Substitutions in a minibinder directed at an Htaa domain-containing protein

The target was an Htaa domain-containing protein from Sinomonas sp. R1AF57, possibly a single domain of the full protein, and the starting design was a 70-residue helical minibinder.

Target sequence: MPEGQHLPAFNAAQVSDRGENGEPLDHRAASPEAPVGLIWGVRASFVTYIRSLSDGSIDLTEGAVMSPEGLIRFRFLGTYEGNGGQWLCFGGGARFLGHGGLLEVPLRNLRVHVVGDGATLYTEQSDGSLFPLGAVALPEPSLTEGTLVWDAAPVALDEAGARFFGSHYRPGTGMDPLWLRLPIGR

Starting binder sequence: NRERLIRRLEFLFDVAEDFIRDFNRFMRRFRRSDDDDDDEDRELLEEFIAFGADLAEQIIKTYKELKRAA

Here is the predicted structure of the unmutated complex.
Amino acid sequence: MPEGQHLPAFNAAQVSDRGENGEPLDHRAASPEAPVGLIWGVRASFVTYIRSLSDGSIDLTEGAVMSPEGLIRFRFLGTYEGNGGQWLCFGGGARFLGHGGLLEVPLRNLRVHVVGDGATLYTEQSDGSLFPLGAVALPEPSLTEGTLVWDAAPVALDEAGARFFGSHYRPGTGMDPLWLRLPIGR
Amino acid sequence: NRERLIRRLEFLFDVAEDFIRDFNRFMRRFRRSDDDDDDEDRELLEEFIAFGADLAEQIIKTYKELKRAA
């Protein structure tokens, strides 16, 4: 069994909203020195669409940051065991708004639930419950200077995730890939 | 019930008006930059088309509900 599939235990005292060296996230999300967290462009065409609307907005909250290219970093909060697998927890929000509020996509406090060799992406809803968005195809992670890295993991919406995006997309729609960068726990 | 559906229909047409304005602005930019990256412009056009279709469906659905509420 590859050693890189071993997930670190959560330690709240080690979590930061700036990453390992204190630098804010830049547009080179694949950089070896990029801060820990989940990095995701959601879907480049969707982000561009929102930016093209006269009333479009992307509201970043709770420490989420966006690069000029539209990559969003959600900070690492830790891991927990539950529901037959391990939860990778990330913090921060990105809310996409347009069309007088008719289009609203509120991403917040993303979770990746890893069960066996499968993974599912969730977003937290306003009532604190988790809503599934779709499947994440986690590649074999690498270990670089105390950081586990999943590089460019494909994301595909399921039926619920497609509805979450306001019926713009169909189930199975490929989103932008995401990156996970987790510190090695003890 | 009925009044809420009428207000929703009015809202959806307000959205349609703004949507058409945004789309026309996109098309003017699109026509001005003949040598732009066609893939990015095509993907953006597809986003406009997808929302337009969804908006039309919502208008039709609301009207059908209004007819049944009469």

The site on the target comprised a helical stretch (Ala44, Ser45, Phe46, Thr48, Tyr49 and Ser52) and surrounding loop residues (Arg43, Leu53, Ser54, His99, Gly100, Leu102, His168 and Tyr169). Every structure and binding effect described here was predicted, and none was measured.

In the starting model, the binder's first helix laid Phe11, Leu12, Val15 and Phe19 against the target loop bearing His99 and Leu102, while its Asp22 and Arg25 hydrogen-bonded to target Ser54 and Ser52, respectively. The second helix contributed Leu44, Glu47, Phe48 and Phe51. Each mutant was made from the running best, initially the starting design, and compared with it. All substitutions were in the binder.

1. The double mutant F11L, L55H was disfavored by the calculation. Leu11, in the first helix, still touched target Leu102 as Phe11 had, and position 55, in the second helix, only grazed that residue before and after. However, binder Leu12 and Phe51 lost contact with Leu102, and binder Asp18 came near the like-charged target Asp55. Poorer coverage of the leucine and charge repulsion may both have contributed.

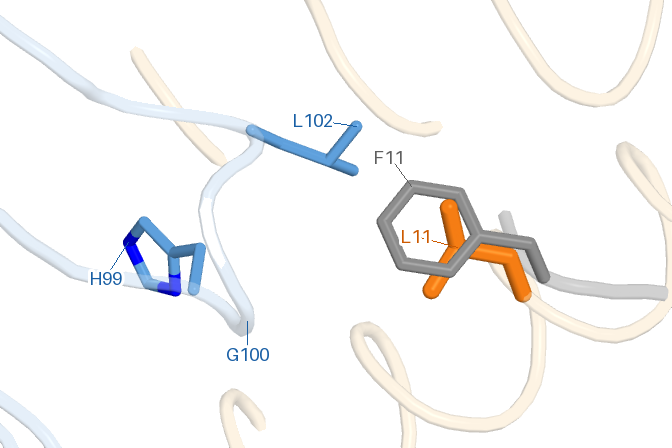
F11L beside target His99, Gly100 and Leu102, with the old side chain in gray, the new one in orange and target residues in blue. These views use one predicted model apiece and draw its polar contacts as dashes; only those that persist from model to model count as bonds in the text.

2. L44Y with E47A, both in the second helix, was strongly disfavored. Leu44 had rested on target Thr48 and Tyr49. Glu47 had lain against target Ser45, Phe46, Tyr49 and Tyr169, hydrogen-bonding to Ser45, Tyr169 and the Phe46 backbone. The mutant could not be placed reliably on the target, so its contacts were unknown. Crowding by tyrosine or the removal of most of the glutamate side chain could have been responsible.

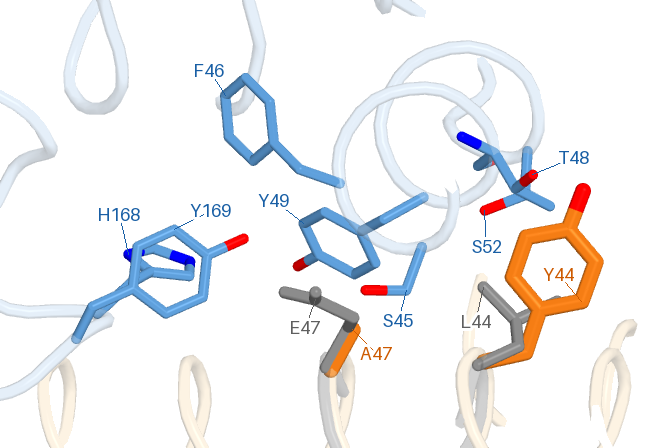
L44Y and E47A, with the mutant laid onto the earlier design's pose, near target Ser45, Phe46, Thr48, Tyr49 and Tyr169.

3. F11L alone was also disfavored by the calculation. Whereas Phe11 had touched target Leu102, the smaller leucine made no lasting contact, and a new hydrogen bond from binder Glu47 to target His168 did not compensate. This suggested that a flat ring suited the loop better than a branched aliphatic group, and that F11L could account for at least part of the first result.

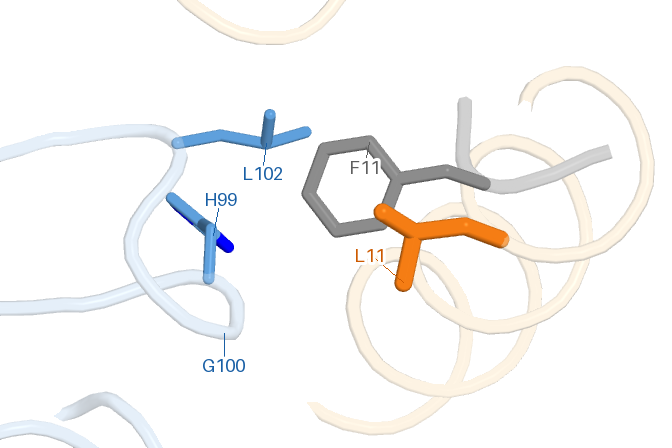
F11L near target His99, Gly100 and Leu102.

4. The calculation favored E47L, which became the running best. Leucine gave up the glutamate's hydrogen bonds and settled against target Tyr49, His168 and Tyr169. Nearby, binder Glu43 gained a salt bridge to target Arg43 and a hydrogen bond to Ser45, and binder Glu40 bonded to target Thr48, although binder Leu12 left target Leu102. A nonpolar side chain probably suited this aromatic patch because it avoided the cost of shielding a charge from water, while neighboring glutamates supplied the polar contacts.

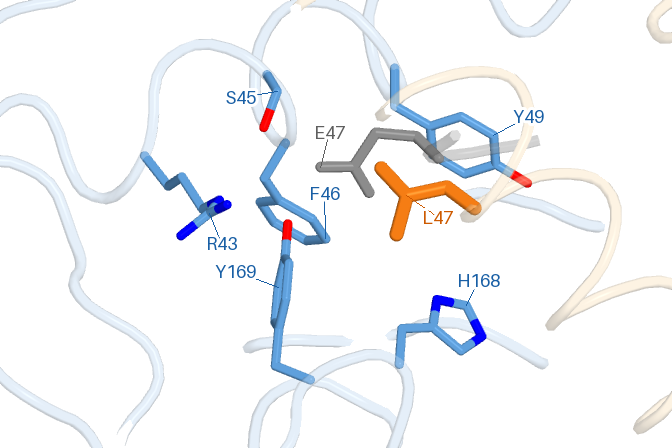
E47L among target Arg43, Ser45, Phe46, Tyr49, His168 and Tyr169.

5. L44I together with D54W was favored, and this mutant became the running best, carrying E47L forward as well. Ile44 kept the leucine's contacts with target Ser45 and Thr48 and also reached Tyr49. Farther along the second helix, Asp54 had made no persistent contact, but the large indole of Trp54 lay against target Leu102. Binder Leu47 additionally touched target Phe46, and binder Glu43 lay closer against target Arg43. Greater nonpolar burial was a plausible explanation, but neither substitution was tested alone.

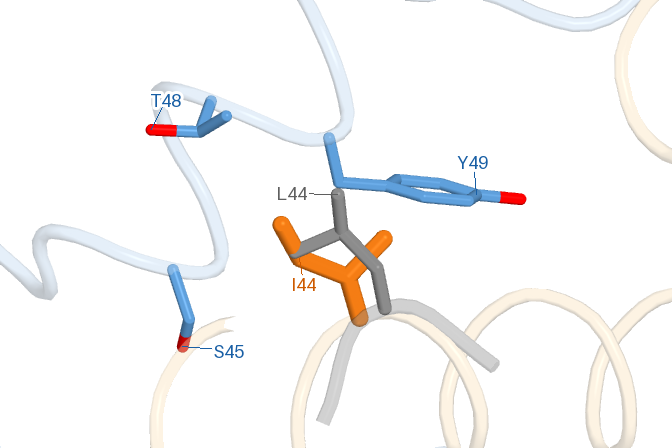
L44I beside target Ser45, Thr48 and Tyr49.

6. The pair I44A, L47N was disfavored by the calculation. Ala44 touched only target Tyr49, losing Ser45 and Thr48. Asn47 stayed against target Tyr49 and His168 and hydrogen-bonded to His168 and Tyr169, but no longer reached Phe46. Binder Phe51 lost target His168, and new contacts, including a hydrogen bond from binder Arg29 to target Ser52, did not make up the deficit. Shrinking one nonpolar side chain while making its neighbor polar may have left the target helix too thinly covered.

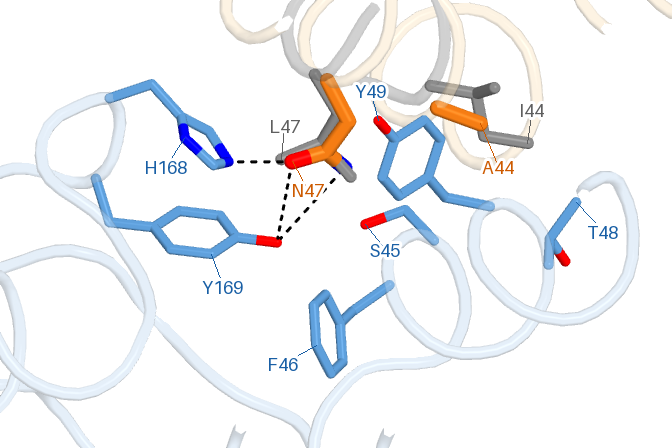
I44A and L47N near target Ser45, Phe46, Thr48, Tyr49, His168 and Tyr169.

7. Combining E40I with L47N made no appreciable difference, and the running best was retained. Ile40, early in the second helix, kept the contact with target Ser45 but could not hydrogen-bond to Thr48. Asn47 again exchanged some nonpolar contact for hydrogen bonds to target His168 and Tyr169. Binder Phe51 lost His168, while binder Phe11, Phe51 and Trp54 reached target Leu7, Phe10 and Pro8, respectively. A neutral polar residue was thus tolerated at position 47 in this background, perhaps because its amide found partners.

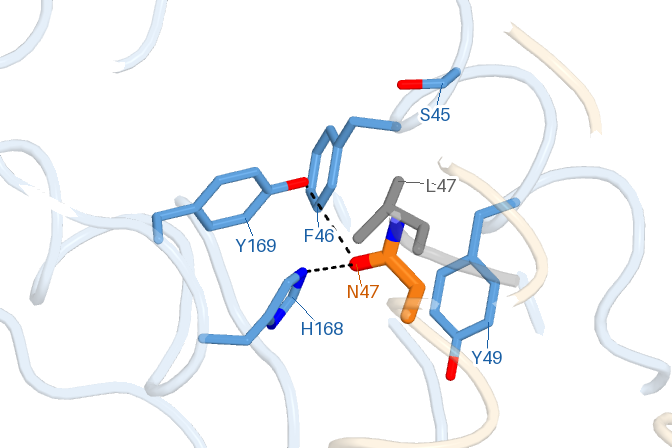
L47N among target Ser45, Phe46, Tyr49, His168 and Tyr169.

8. F19W with A53R was neither favored nor disfavored. Phe19, in the first helix, had rested on target His99, which the larger tryptophan only brushed. Position 53, in the second helix, stayed clear of the target as either alanine or arginine. Binder Glu43 lost its close packing with target Arg43. Neither new side chain appeared to add useful contact.

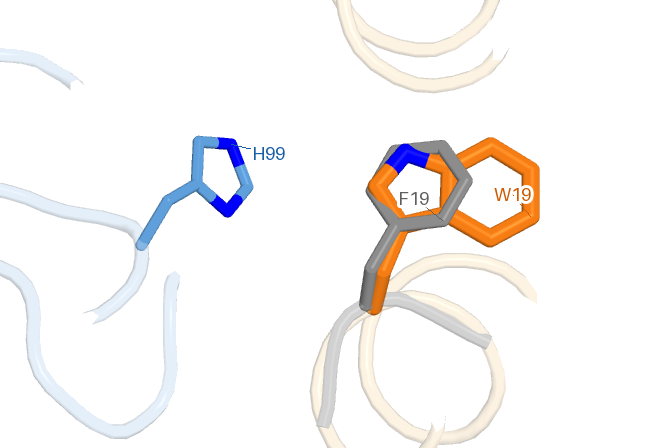
F19W beside target His99.

9. The calculation was likewise indifferent to F11H with F19W. In the running best, Phe11 touched target Gly100 and Leu102. His11 lost Leu102 but remained against Gly100 and hydrogen-bonded to its backbone, while Trp19 again only skimmed target His99. Unlike leucine in the earlier background, histidine preserved a flat ring at position 11, and its hydrogen bond may have offset the lost nonpolar contact.

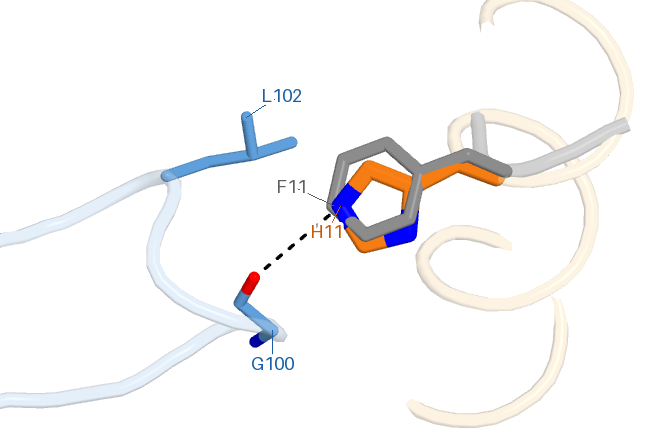
F11H beside target Gly100 and Leu102.

10. L47A combined with F51Y was strongly disfavored by the calculation. Ala47 retained only target Tyr49, losing Phe46, His168 and Tyr169. Tyr51 kept the phenylalanine's contacts with target His99 and His168 but touched Tyr49 and Leu103 in place of Leu102. Binder Ile44 also lost target Ser45 and Tyr49. As in mutant 2, alanine at position 47 accompanied a large predicted loss, consistent with an underfilled aromatic patch, although the added hydroxyl at position 51 could also have been costly.

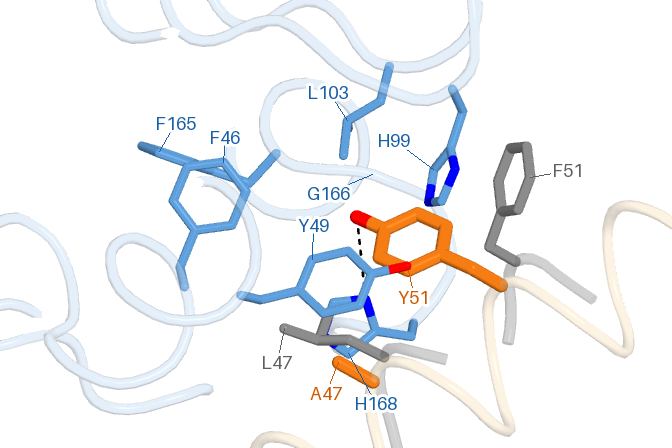
L47A and F51Y near target Phe46, Tyr49, His99, Leu103 and His168.

11. The calculation disfavored R25S with L47K. The short Ser25, in the first helix, lost the hydrogen bond that arginine had made to the backbone of target Ser52. Lys47 touched target Tyr49 and hydrogen-bonded to Tyr169, but lost Phe46 and His168, and binder Phe51 also left His168. Returning a charge to the aromatic patch was a plausible cause, though it was not separated from the effect of R25S.

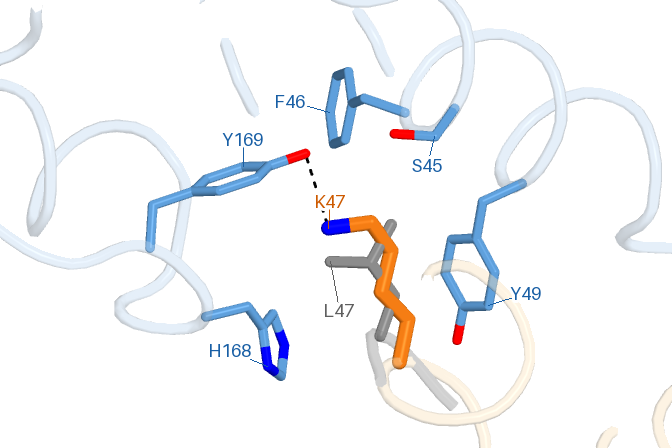
L47K among target Ser45, Phe46, Tyr49, His168 and Tyr169.

12. D22Q paired with E40W was disfavored. Gln22, in the first helix, preserved the aspartate's contacts with target Leu53 and Ser54, including hydrogen bonds to the serine's side chain and backbone. Trp40 lay against target Ala44 and Ser45 without the bond to Thr48. Elsewhere, binder Phe11, Glu43 and Ile44 loosened from target Gly100, Arg43 and Ser45, respectively. The bulky indole may have disturbed the fit, but a cost from the longer, uncharged Gln22 could not be excluded.

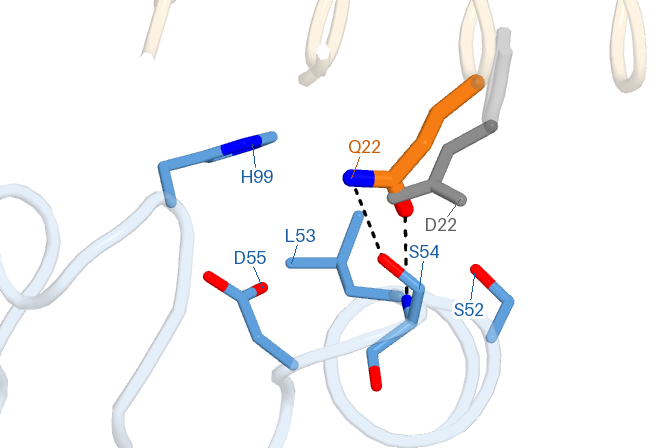
D22Q near target Ser52, Leu53, Ser54, Asp55 and His99.

13. For E40I with A53R, the calculation showed no preference over the running best. Ile40 remained against target Ser45 without bonding to Thr48, and Arg53, like the alanine it replaced, did not engage the target. Position 53 presumably accepted a long, charged side chain because it lay outside the interface.

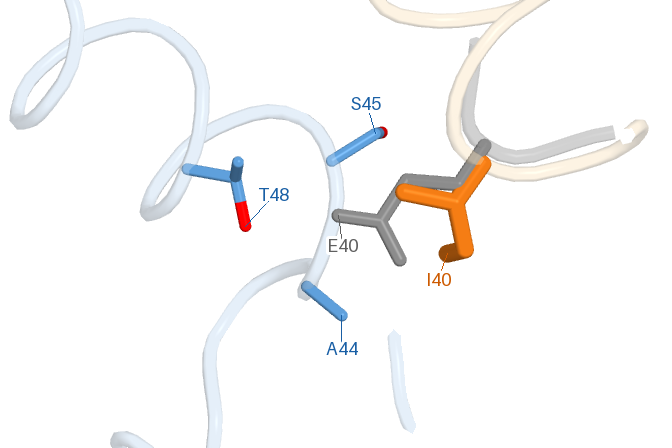
E40I beside target Ala44, Ser45 and Thr48.

14. The single substitution A50N left predicted binding essentially unchanged. Ala50, in the second helix, had touched target His168, whereas asparagine hydrogen-bonded to that residue's backbone. A small nonpolar contact and a polar one, which must compete with water, appeared to be of similar value here.

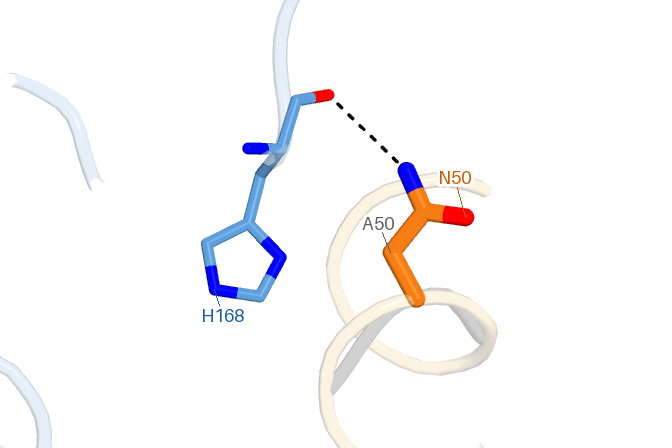
A50N beside target His168.

15. R25Q with E40L was neutral in the calculation. Gln25 lost the hydrogen bond to the target Ser52 backbone, and Leu40 lost the one to target Thr48 while touching Ala44 and Ser45. Binder Glu43 again loosened from target Arg43. Neither hydrogen bond seemed essential, which pointed tentatively to L47K as the more damaging substitution in mutant 11.

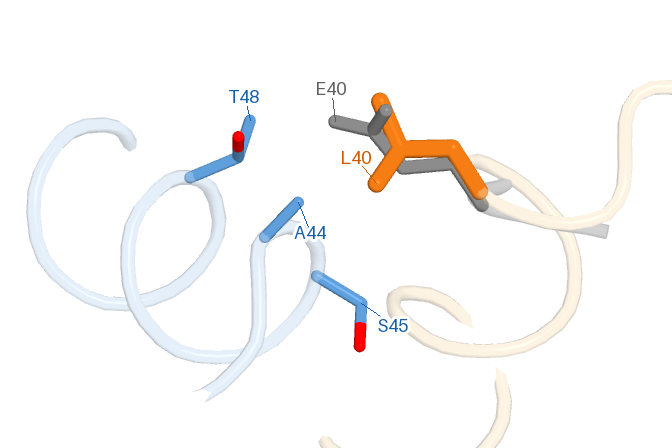
E40L beside target Ala44, Ser45 and Thr48.

16. E40I by itself was neither favored nor disfavored. The contact with target Ser45 persisted and the hydrogen bond to Thr48 disappeared. This isolated comparison indicated that the glutamate had no net advantage over a medium-sized aliphatic residue, possibly because its hydrogen bond was exposed to solvent.

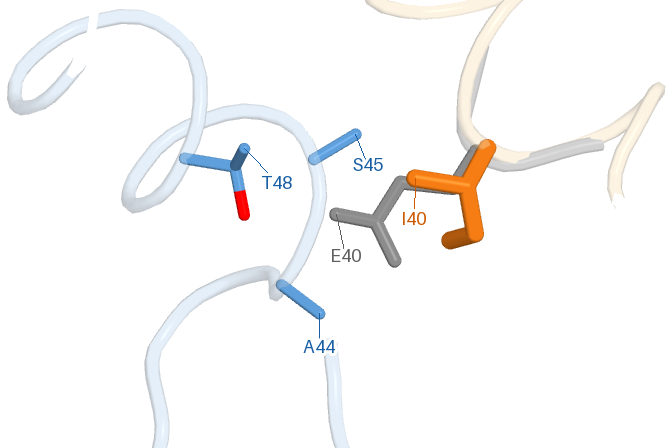
E40I near target Ala44, Ser45 and Thr48.

17. E40Y together with E43L was disfavored by the calculation. Tyr40 touched target Ala44, Ser45 and Thr48 and hydrogen-bonded to both Thr48 and the Ala44 backbone. Leu43, one turn along the second helix, still touched target Ser45 but gave up the glutamate's hydrogen bond to it and the salt bridge to target Arg43. Loss of the charge pair may have outweighed the tyrosine's new contacts, although the other mutant with a large aromatic residue at position 40 had also been disfavored.

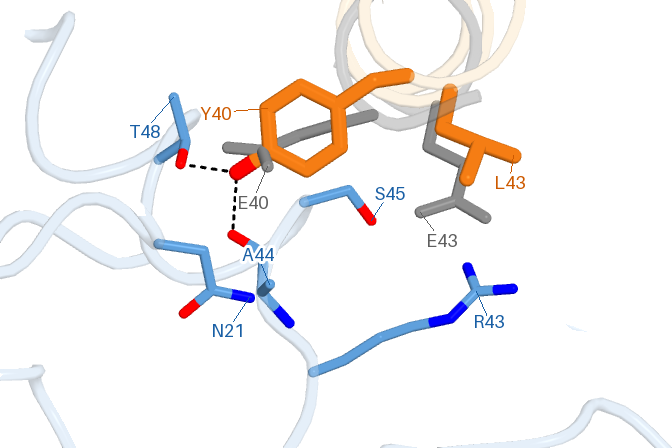
E40Y and E43L, with the old binder laid onto the new pose, near target Arg43, Ala44, Ser45 and Thr48.

18. The calculation did not distinguish E40I with I44A from the running best. Ile40 touched target Ala44 and Ser45 but lacked the bond to Thr48, and binder Ala44 lost target Ser45 while keeping Thr48 and Tyr49. Binder Phe48 gained target Ser52, and binder Glu43 loosened from target Arg43. I44A and L47N had therefore each been tolerated alongside E40I but disfavored together, suggesting that their effects depended on the neighboring side chains.

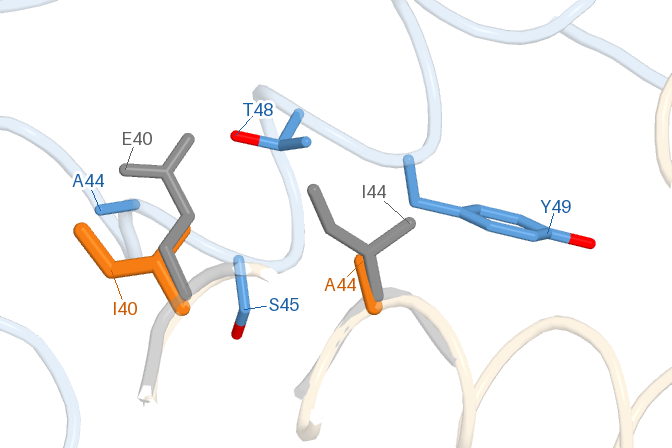
E40I and I44A, with the old binder laid onto the new pose, near target Ala44, Ser45, Thr48 and Tyr49.

The best design overall was mutant 5, which carried L44I, E47L and D54W. It was strongly favored over the starting design by the calculation, and its interface was predicted with confidence.

Final binder sequence: NRERLIRRLEFLFDVAEDFIRDFNRFMRRFRRSDDDDDDEDREILELFIAFGAWLAEQIIKTYKELKRAA

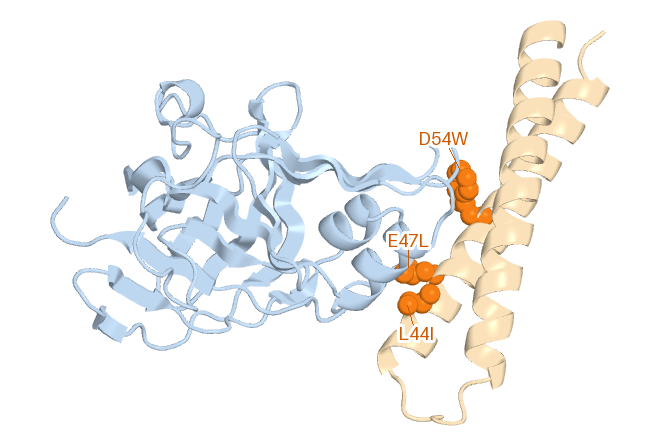
The whole final complex, with the target in pale blue, the binder in pale orange and side chains that differ from the start as orange spheres.

Taken together, the predictions favored a nonpolar core on the binder's second helix. The clearest preference was for leucine at position 47, against target Phe46, Tyr49, His168 and Tyr169. It was flanked by Ile44 on the target helix, Phe48 on target Tyr49 and Leu53, and Phe51 on target His99, Leu102 and His168. Trp54, favored jointly with Ile44, extended the coverage of target Leu102. On the first helix, the predictions favored a ring at position 11, with Val15 and Phe19 completing the contact with the target's His99 loop.

Around this core, the favored design paired binder Glu43 with target Arg43 and binder Asp22 with target Ser54, although neither was varied alone. Binder positions 25, 40, 50 and 53 accepted some substitutions without predicted gain. The predictions argued against leucine at position 11 and glutamate at position 47. Less certainly, because the evidence came from double mutants, they argued against alanine or lysine at 47, tyrosine at 44 or 51, large aromatic residues at 40, removal of the charge at 43, and reducing the nonpolar surface at 44 and 47 together.